The target is a DUF222 domain-containing protein from Micromonosporaceae.

Target sequence (residues cited without a prefix): MDDFDTDEPTAADLAAIEIEEPLINAELEWLTAEITLLDAAERGRVNEMDARRVRRAEHAVIRETFALVARLTRSPSPSRAA

Starting antibody Fv (heavy chain H: and light chain L:, each numbered sequentially): VH: EVQLVESGGGLVKPGGSLKLSCTASGFISLSLKYSWVRQTPEKRLEWVAFINLIGGRTYYPDTVKGRFTISRDNAENTLYLQMSSLKSEDTAIYYCARGFGYAGAYWGLGTTLTVSS VL: DIQMTQSPSSLSASLGGRVTITCKASQDIFGYLAWYQHKPGKGPRLLIHYADELMPGIPSRFSGSGSGRDYSFSISNLEPEDVATYYCLQSLPYQSFGAGTKLELK

Folding the sequences together gives this model.
Amino acid sequence: MDDFDTDEPTAADLAAIEIEEPLINAELEWLTAEITLLDAAERGRVNEMDARRVRRAEHAVIRETFALVARLTRSPSPSRAA
Amino acid sequence: EVQLVESGGGLVKPGGSLKLSCTASGFISLSLKYSWVRQTPEKRLEWVAFINLIGGRTYYPDTVKGRFTISRDNAENTLYLQMSSLKSEDTAIYYCARGFGYAGAYWGLGTTLTVSS
Amino acid sequence: DIQMTQSPSSLSASLGGRVTITCKASQDIFGYLAWYQHKPGKGPRLLIHYADELMPGIPSRFSGSGSGRDYSFSISNLEPEDVATYYCLQSLPYQSFGAGTKLELK
């Protein structure tokens, strides 16, 4: 059961979720790939596909983290008439 | 600024127990993985414990499995290493490390454990 | 367990020179190889991960390469601050380090 919605979400609440959604999705993909790699490592049978999947997912998490930080700290575009 | 500070090292007799702590500050990342790594008197580095933030999975090498337990307190942003049945071979400087992947990117200065009669 | 064989155990080189350190894994590690610098009284410093990906803030005179089981690490234009012990790490789950290479200046 999802209990994070106490009352009706505001427009600001929905916008905040949209900004974080790409990072959250990347983290979920990363978790899935990691579980597969760990299970393979415990059996001594790591393969290239599982290893590549984790590496790609890690890069995606890093990329989406920086994108989120950049979006939250972005300055307005400078005026060319200045 | 990222900071990791280990504490709790000391002198312990063989067969004894000790708990190490690592307090993290300055991180804004949501995806946190922690490990404990030790440097032996022979200057070798040995991984001794790993914890994945998501899913709470822990892993250990055979040399410490069953004797060491890694854990964390999310509210205090603190990592622990509970050590029991200590042996002279466990004498080392213990580091905590943190990163996105399995390779730790941020490290503390270490805390020294000496196991000696 | 994956064994890492690091060579050489020590080396000596001149300022401004170039050194190369190698690590060989007992099995394919699919590029999961990191290089660390470690100085007395400090924590290890991650220089390179995924064999050839330089960490932010690390000078480009550090480089890594390799695939499969065979990996190398090089420092060019050696500076006094590069005096340290260098370690490789295979960074798959159930990690293991190489034995280290102590770098000294002539």

Every structure and every effect on binding described here comes from computation, not from measurement.

## Variant 1: three tyrosines

H:Y59H + H:Y102K + L:Y94H is predicted to bind far worse than the starting design. Originally, H:Y59 in CDR-H2 rests against L38, while H:Y102 in CDR-H3 and L:Y94 in CDR-L3 hydrogen-bond to E34 and E42, respectively. Lysine might seem a natural partner for E34, but the variant cannot be placed reliably on the target. Its new contacts are therefore unknown, and no single replacement can be blamed.

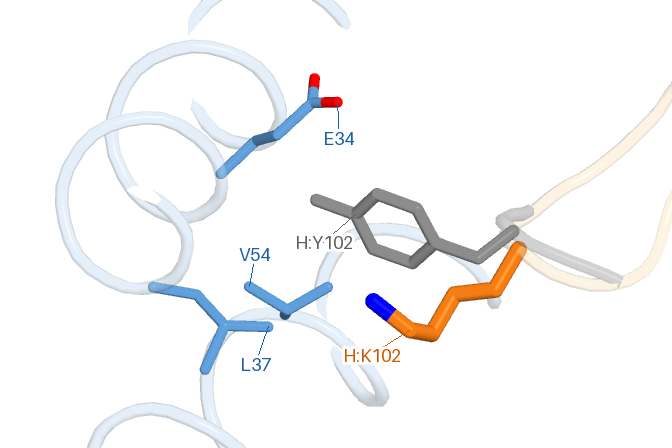
H:Y102K near E34, L37 and V54, with the variant laid onto the earlier pose; the old side chain is gray, the new one orange and target residues blue. These views use one predicted model apiece and draw its polar contacts as dashes; the text follows the consensus of the predictions, so the two can differ.

## Variant 2: CDR-L3 position 92

L:L92V is expected to hurt binding. The leucine touches L37 in a target helix and V46 in the following loop. Valine is also hydrophobic, but it is shorter and may not span that gap. This remains an inference, since the modelled binding mode is uncertain.

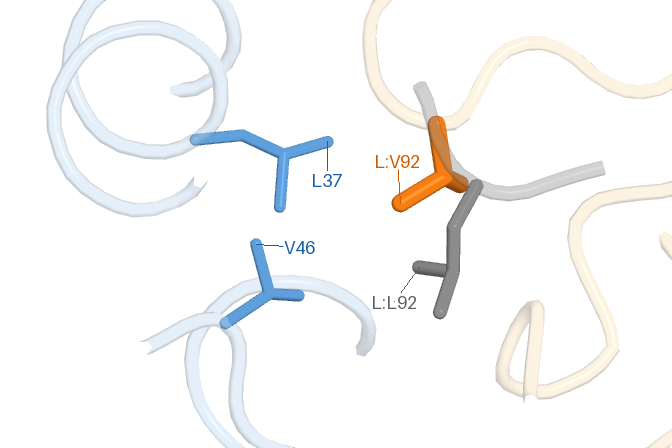
L:L92V beside target residues L37 and V46.

## Variant 3: CDR-L1 position 30

With L:F30Y, predicted binding is much worse. The phenylalanine nestles among V46, N47, E48 and A51, where the target loop enters a helix. Tyrosine adds only a hydroxyl, which could be costly if crowded or buried without a partner, but there is no dependable pose in which to check this.

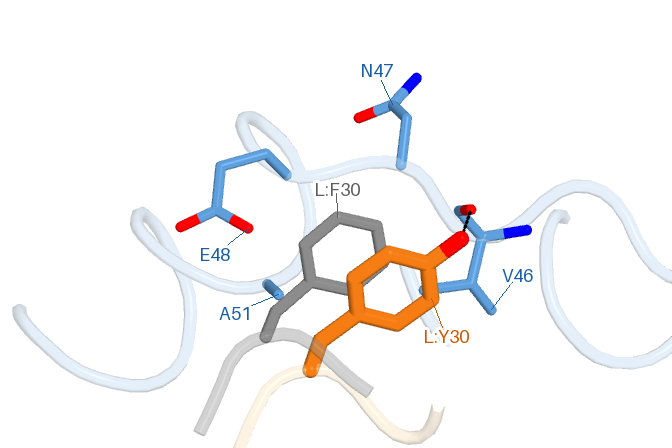
L:F30Y among V46, N47, E48 and A51.

## Variant 4: CDR-H2 position 54

H:I54D is predicted to bind better and becomes the best design so far. Both isoleucine and aspartate touch L31, and a charge beside a leucine offers no obvious advantage. The differences lie nearby: H:N52 gains contact with L38, and H:L53 meets L31 and forms a backbone hydrogen bond to E34. Meanwhile, H:F100 loses V61, and L:Y32 loses its hydrogen bond to the R55 backbone. The aspartate may act indirectly, by letting CDR-H2 settle differently against the helix.

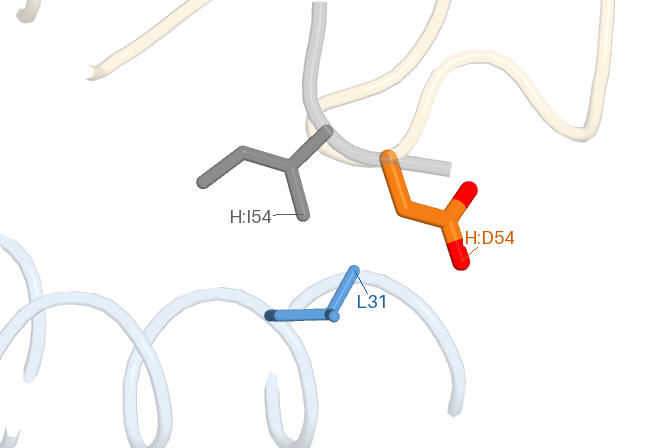
H:I54D next to L31.

## Variant 5: CDR-H1, CDR-L1 and CDR-L2

Adding H:L30F + L:F30M + L:Y50L is expected to hurt greatly. In the best design so far, the backbone of H:L30 hydrogen-bonds to E27, and L:F30 lies against N47, E48 and A51. L:Y50 covers R55, E58 and H59 and hydrogen-bonds to E58, which a leucine side chain cannot do. Losing both light-chain rings is a plausible cause, but the complex is too uncertain to reveal new contacts, and the effects cannot be separated.

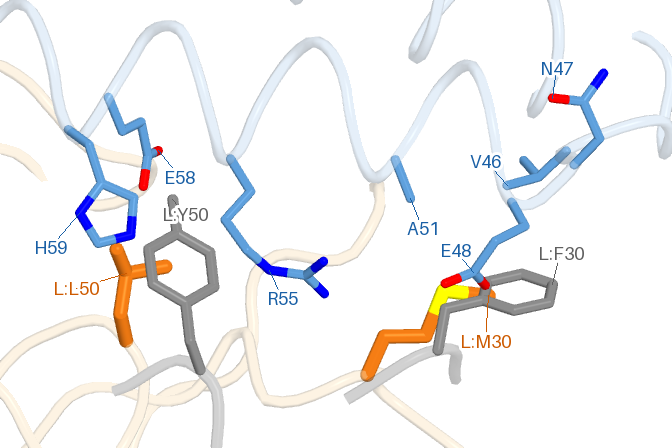
L:F30M and L:Y50L with V46, N47, E48, A51, R55, E58 and H59.

## Variant 6: CDR-H1, CDR-H3 and CDR-L1

H:S31A + H:Y102S + L:Y32F is predicted to bind better, and all three replacements are carried forward alongside H:I54D. With H:I54D alone, H:Y102 no longer has a consistent partner on the target. The smaller serine hydrogen-bonds to E58, through both a backbone and a side-chain interaction. L:F32 keeps the tyrosine's contacts with A51 and V54 and adds R55, a largely nonpolar setting that suits a plain ring.

H:A31 gives up the serine's contact with W30, but its neighbor H:L32 now meets E27, W30 and V61. H:N52 loses its contacts with E34 and L38. The benefit belongs to the set, since none of these replacements is tested alone.

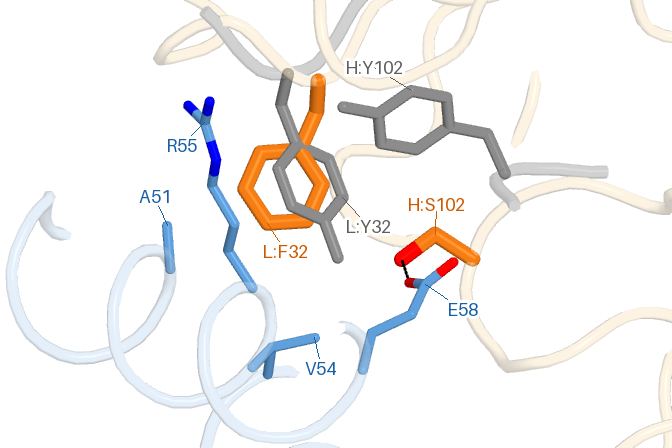
L:Y32F and H:Y102S with A51, V54, R55 and E58.

## Variant 7: CDR-H1, CDR-H3 and CDR-L2

Predicted binding is worse with H:I28V + H:G101Q + L:E53M. H:V28 touches V69, whereas the isoleucine touched L68. H:Q101 reaches V54 and makes a backbone hydrogen bond to E58, where glycine only grazed W30 and E58. L:M53 stays against H59 but lacks the glutamate's hydrogen bond to it and its salt bridge with R55. H:F100 also trades T65 and F66 for E58. Either the lost polar pairing or the altered phenylalanine contacts could outweigh the gains.

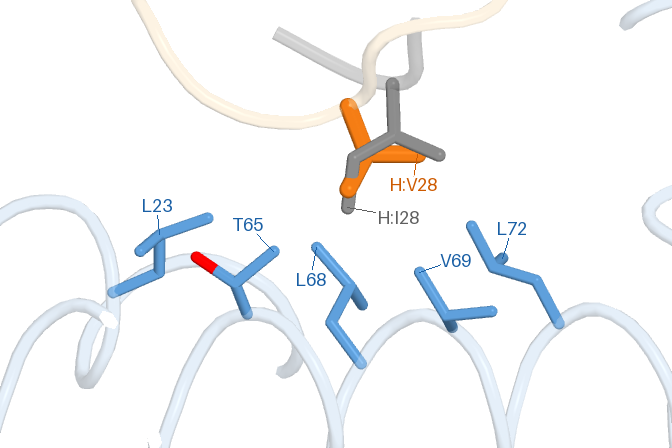
H:I28V with L23, T65, L68, V69 and L72.

## Variant 8: CDR-H2 position 50

H:F50L is expected to hurt. The phenylalanine contacts L38, which H:Y59 and L:P93 also touch, while leucine makes no lasting contact with the target. Hydrophobic character alone seems insufficient here, probably because it takes the longer ring to reach L38.

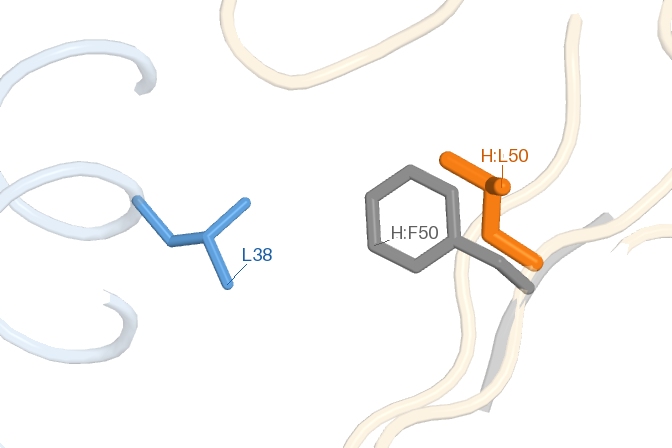
H:F50L near L38.

## Variant 9: CDR-L1 position 31

L:G31E leaves predicted binding about the same and is not kept. Glycine has no regular target contact, and glutamate adds a salt bridge with R55. H:N52, H:L53 and H:D54 gain contacts with W30, E27 and L31, respectively, while H:F100 loses F66. Because R55 already pairs with L:E53, another acidic partner may add little.

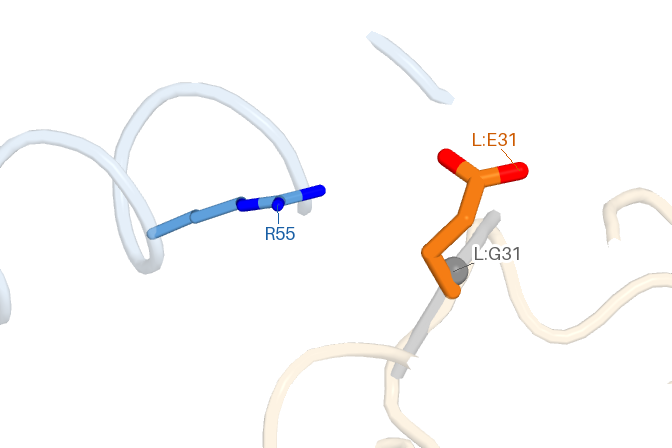
L:G31E beside R55.

## Variant 10: CDR-H2, CDR-L1 and CDR-L3

The combination H:Y59R + L:F32S + L:L92F is predicted to bind worse. H:R59 retains contact with L38 and adds a salt bridge with E42, and H:R57 also reaches L38. L:F92 adds A51 to the leucine's contacts with L37 and V46. However, L:S32 merely brushes A51, where phenylalanine covered A51, V54 and R55. Uncovering that surface may be costly, though this variant cannot assign the loss to one position.

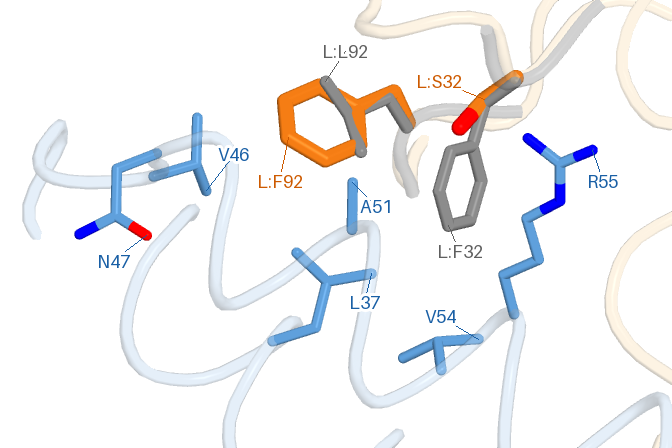
L:L92F and L:F32S with L37, V46, N47, A51, V54 and R55.

## Variant 11: CDR-H3 position 100

H:F100Y makes little difference to predicted binding, so phenylalanine stays. Its ring lies against V61, I62, T65 and F66, whereas tyrosine keeps only I62, and H:I28 picks up T65. The contacts do not explain why this apparent loss is tolerated.

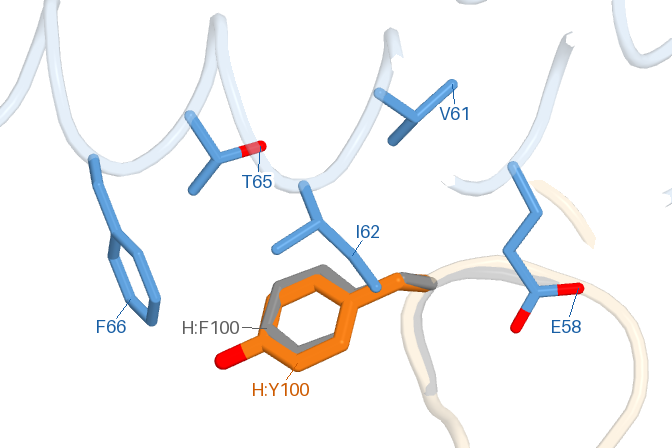
H:F100Y with E58, V61, I62, T65 and F66.

## Variant 12: CDR-L2 position 53

L:E53S is expected to hurt binding. Glutamate forms a salt bridge with R55 and both touches and hydrogen-bonds to H59. Serine is polar but short and uncharged, and it only skims H59. The position appears to need reach, negative charge or both.

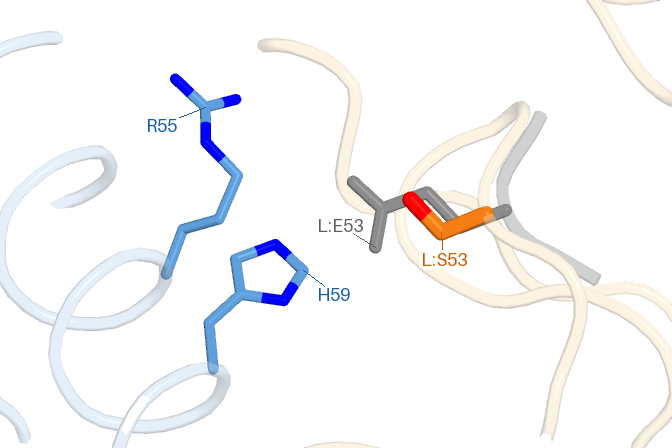
L:E53S near R55 and H59.

## Variant 13: CDR-L2 position 53 again

L:E53L is also predicted to bind worse. Leucine is closer to glutamate in size, yet it keeps no stable contact with R55 or H59. Serine, leucine and the methionine of variant 7 all lack the carboxylate, suggesting that this group, more than bulk, is what suits the site.

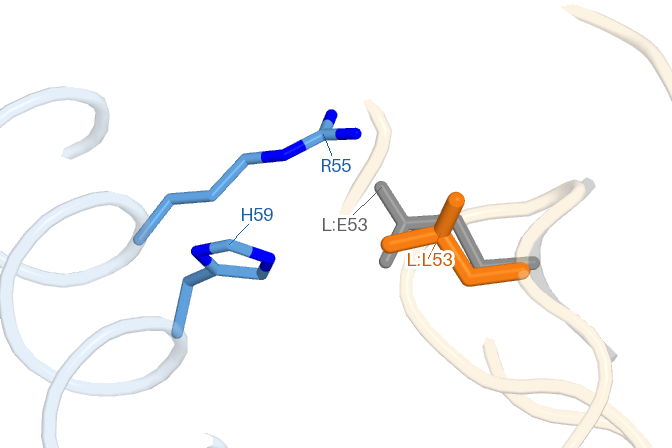
L:E53L near R55 and H59.

## Variant 14: CDR-H2 position 59

With H:Y59L, the design is predicted to bind worse. Leucine touches L38 as tyrosine did, and H:R57 gains contact with L38 and a salt bridge with E42. In CDR-H3, however, H:F100 loses T65 and F66, and H:S102 loses a hydrogen bond to E58. The tyrosine may help hold the binder in a position that favors these more distant contacts.

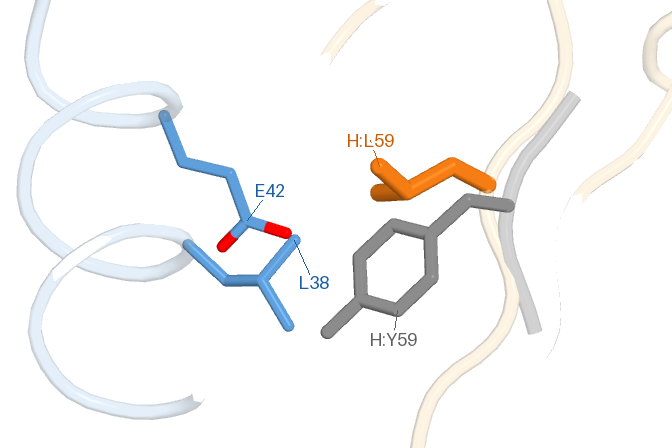
H:Y59L with L38 and E42.

## Variant 15: CDR-L3 position 92 again

On its own, L:L92F is expected to hurt greatly. The ring keeps L37 and V46 and adds A51, while L:Y94 loses A41, which hardly explains so large a drop. Crowding is one possibility: the same replacement costs less in variant 10, whose other changes include a small serine at L:32 that might leave room. Since valine also fares worse, leucine appears to be the best fit among the sizes tried.

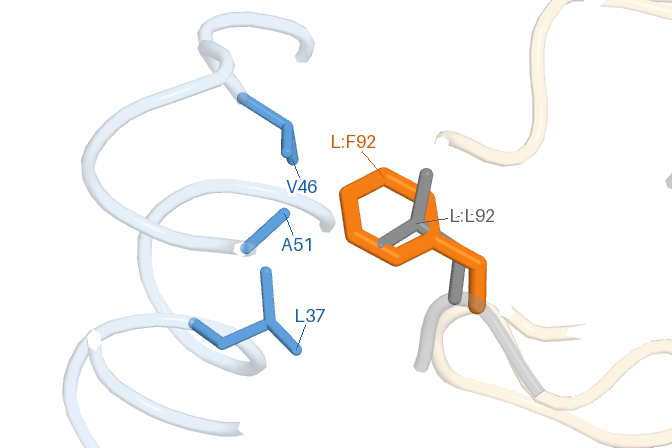
L:L92F with L37, V46 and A51.

## Variant 16: CDR-H1, the light framework and CDR-L3

H:I28L + L:H49T + L:Y94M is predicted to bind worse. H:L28 keeps L68 and extends to L72. In the framework, L:T49 loses the histidine's faint contacts with E58 and I62, while L:M94 touches L38 in place of the tyrosine's A41. These are modest rearrangements, and none clearly accounts for the result.

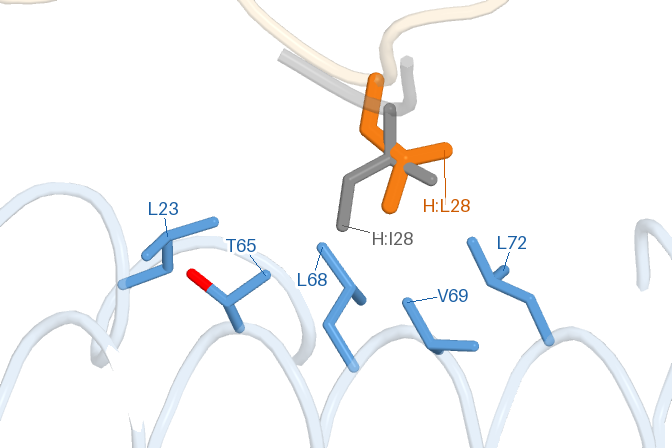
H:I28L with L23, T65, L68, V69 and L72.

## Variant 17: the heavy-chain CDRs

Predicted binding is far worse with H:S29I + H:R57L + H:G101R. H:I29 meets T65, whereas serine lightly touched L23 and E27. H:L57 keeps I35 and adds L31 but gives up the salt bridge with D39. H:R101 contacts V54 and forms a salt bridge with E34 and a backbone hydrogen bond to E58.

The whole binder also shifts. H:F100 gains E58, but H:I28 loses L68, H:L32 loses E27 and H:F50 loses L38. Fitting an arginine where glycine sat, or releasing D39, could drive that movement. Attractive new pairs need not compensate for disturbing the existing fit.

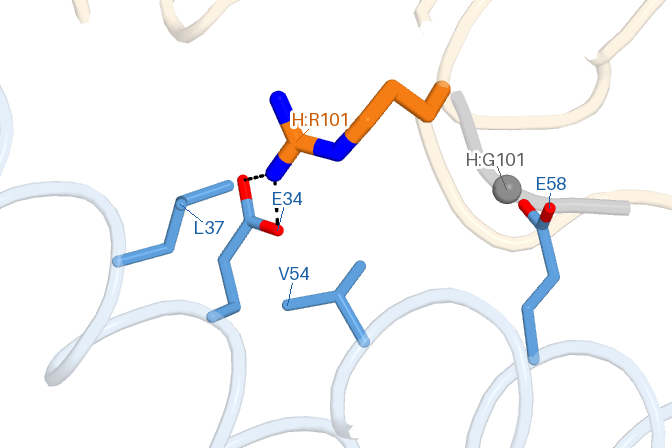
H:G101R with E34, L37, V54 and E58, with the old binder laid onto the new pose.

## Variant 18: CDR-L3 position 93

L:P93L is expected to hurt. Proline sits against L37, L38 and A41, whereas leucine leaves the two target leucines and touches A41 and E42. Elsewhere, L:F30 trades N47 for V46, L:F32 gains L37 and L:D52 pairs with R55, but H:F50 loses L38 and L:Y94 loses A41. Proline's compact ring and constrained backbone probably keep CDR-L3 seated on this hydrophobic patch.

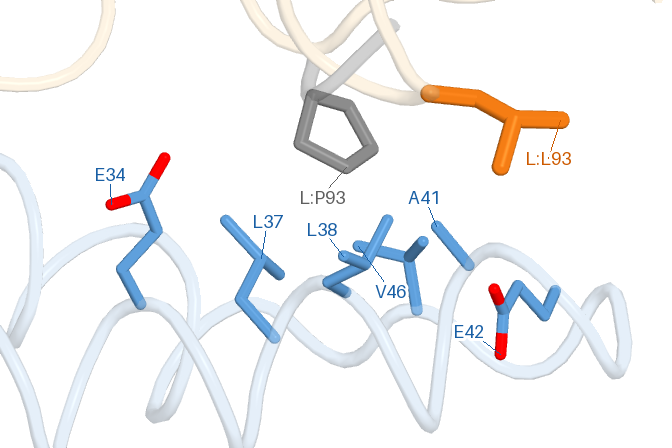
L:P93L with E34, L37, L38, A41, E42 and V46.

## The final design

The best design overall is variant 6, carrying H:S31A + H:I54D + H:Y102S + L:Y32F. It is predicted to bind far better than the starting design, and its interface is modelled with confidence.

Final sequence: VH: EVQLVESGGGLVKPGGSLKLSCTASGFISLALKYSWVRQTPEKRLEWVAFINLDGGRTYYPDTVKGRFTISRDNAENTLYLQMSSLKSEDTAIYYCARGFGSAGAYWGLGTTLTVSS VL: DIQMTQSPSSLSASLGGRVTITCKASQDIFGFLAWYQHKPGKGPRLLIHYADELMPGIPSRFSGSGSGRDYSFSISNLEPEDVATYYCLQSLPYQSFGAGTKLELK

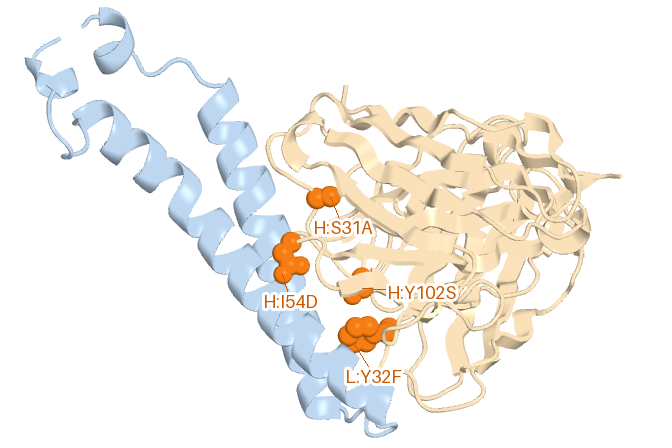
The final complex, with the target pale blue, the binder pale orange and side chains that differ from the start as orange spheres.

## What this target wants

The predictions favor closely fitted hydrophobic side chains along the target's helices. Around L37, L38, A41 and V46, these are the rings of H:F50 and H:Y59, a leucine at L:92 and a proline at L:93. L:F30 covers N47, E48 and A51, and L:F32 continues across A51, V54 and R55. H:L32 and H:L53 cover the region of W30 and L31, and H:I28 meets L68. The patch from V61 to F66 takes an aromatic at H:100, with phenylalanine and tyrosine faring alike.

Polar partners complete the modelled interface. The clearest preference is for glutamate at L:53, facing R55 and H59. E58 hydrogen-bonds with L:Y50 and the small H:S102, while H:K33 and H:R57 pair with E34 and D39, although none of these is tested alone. Aspartate is favored over isoleucine at H:54, probably indirectly.

The predictions argue against resizing L:L92, adding a hydroxyl to L:F30, removing the carboxylate of L:E53, or putting leucine at H:50, H:59 or L:93. Large residues at H:101 also call for caution, though they appear only in combinations. No variant that adds a salt bridge improves predicted binding, so preserving the existing fit looks more valuable than adding charge pairs.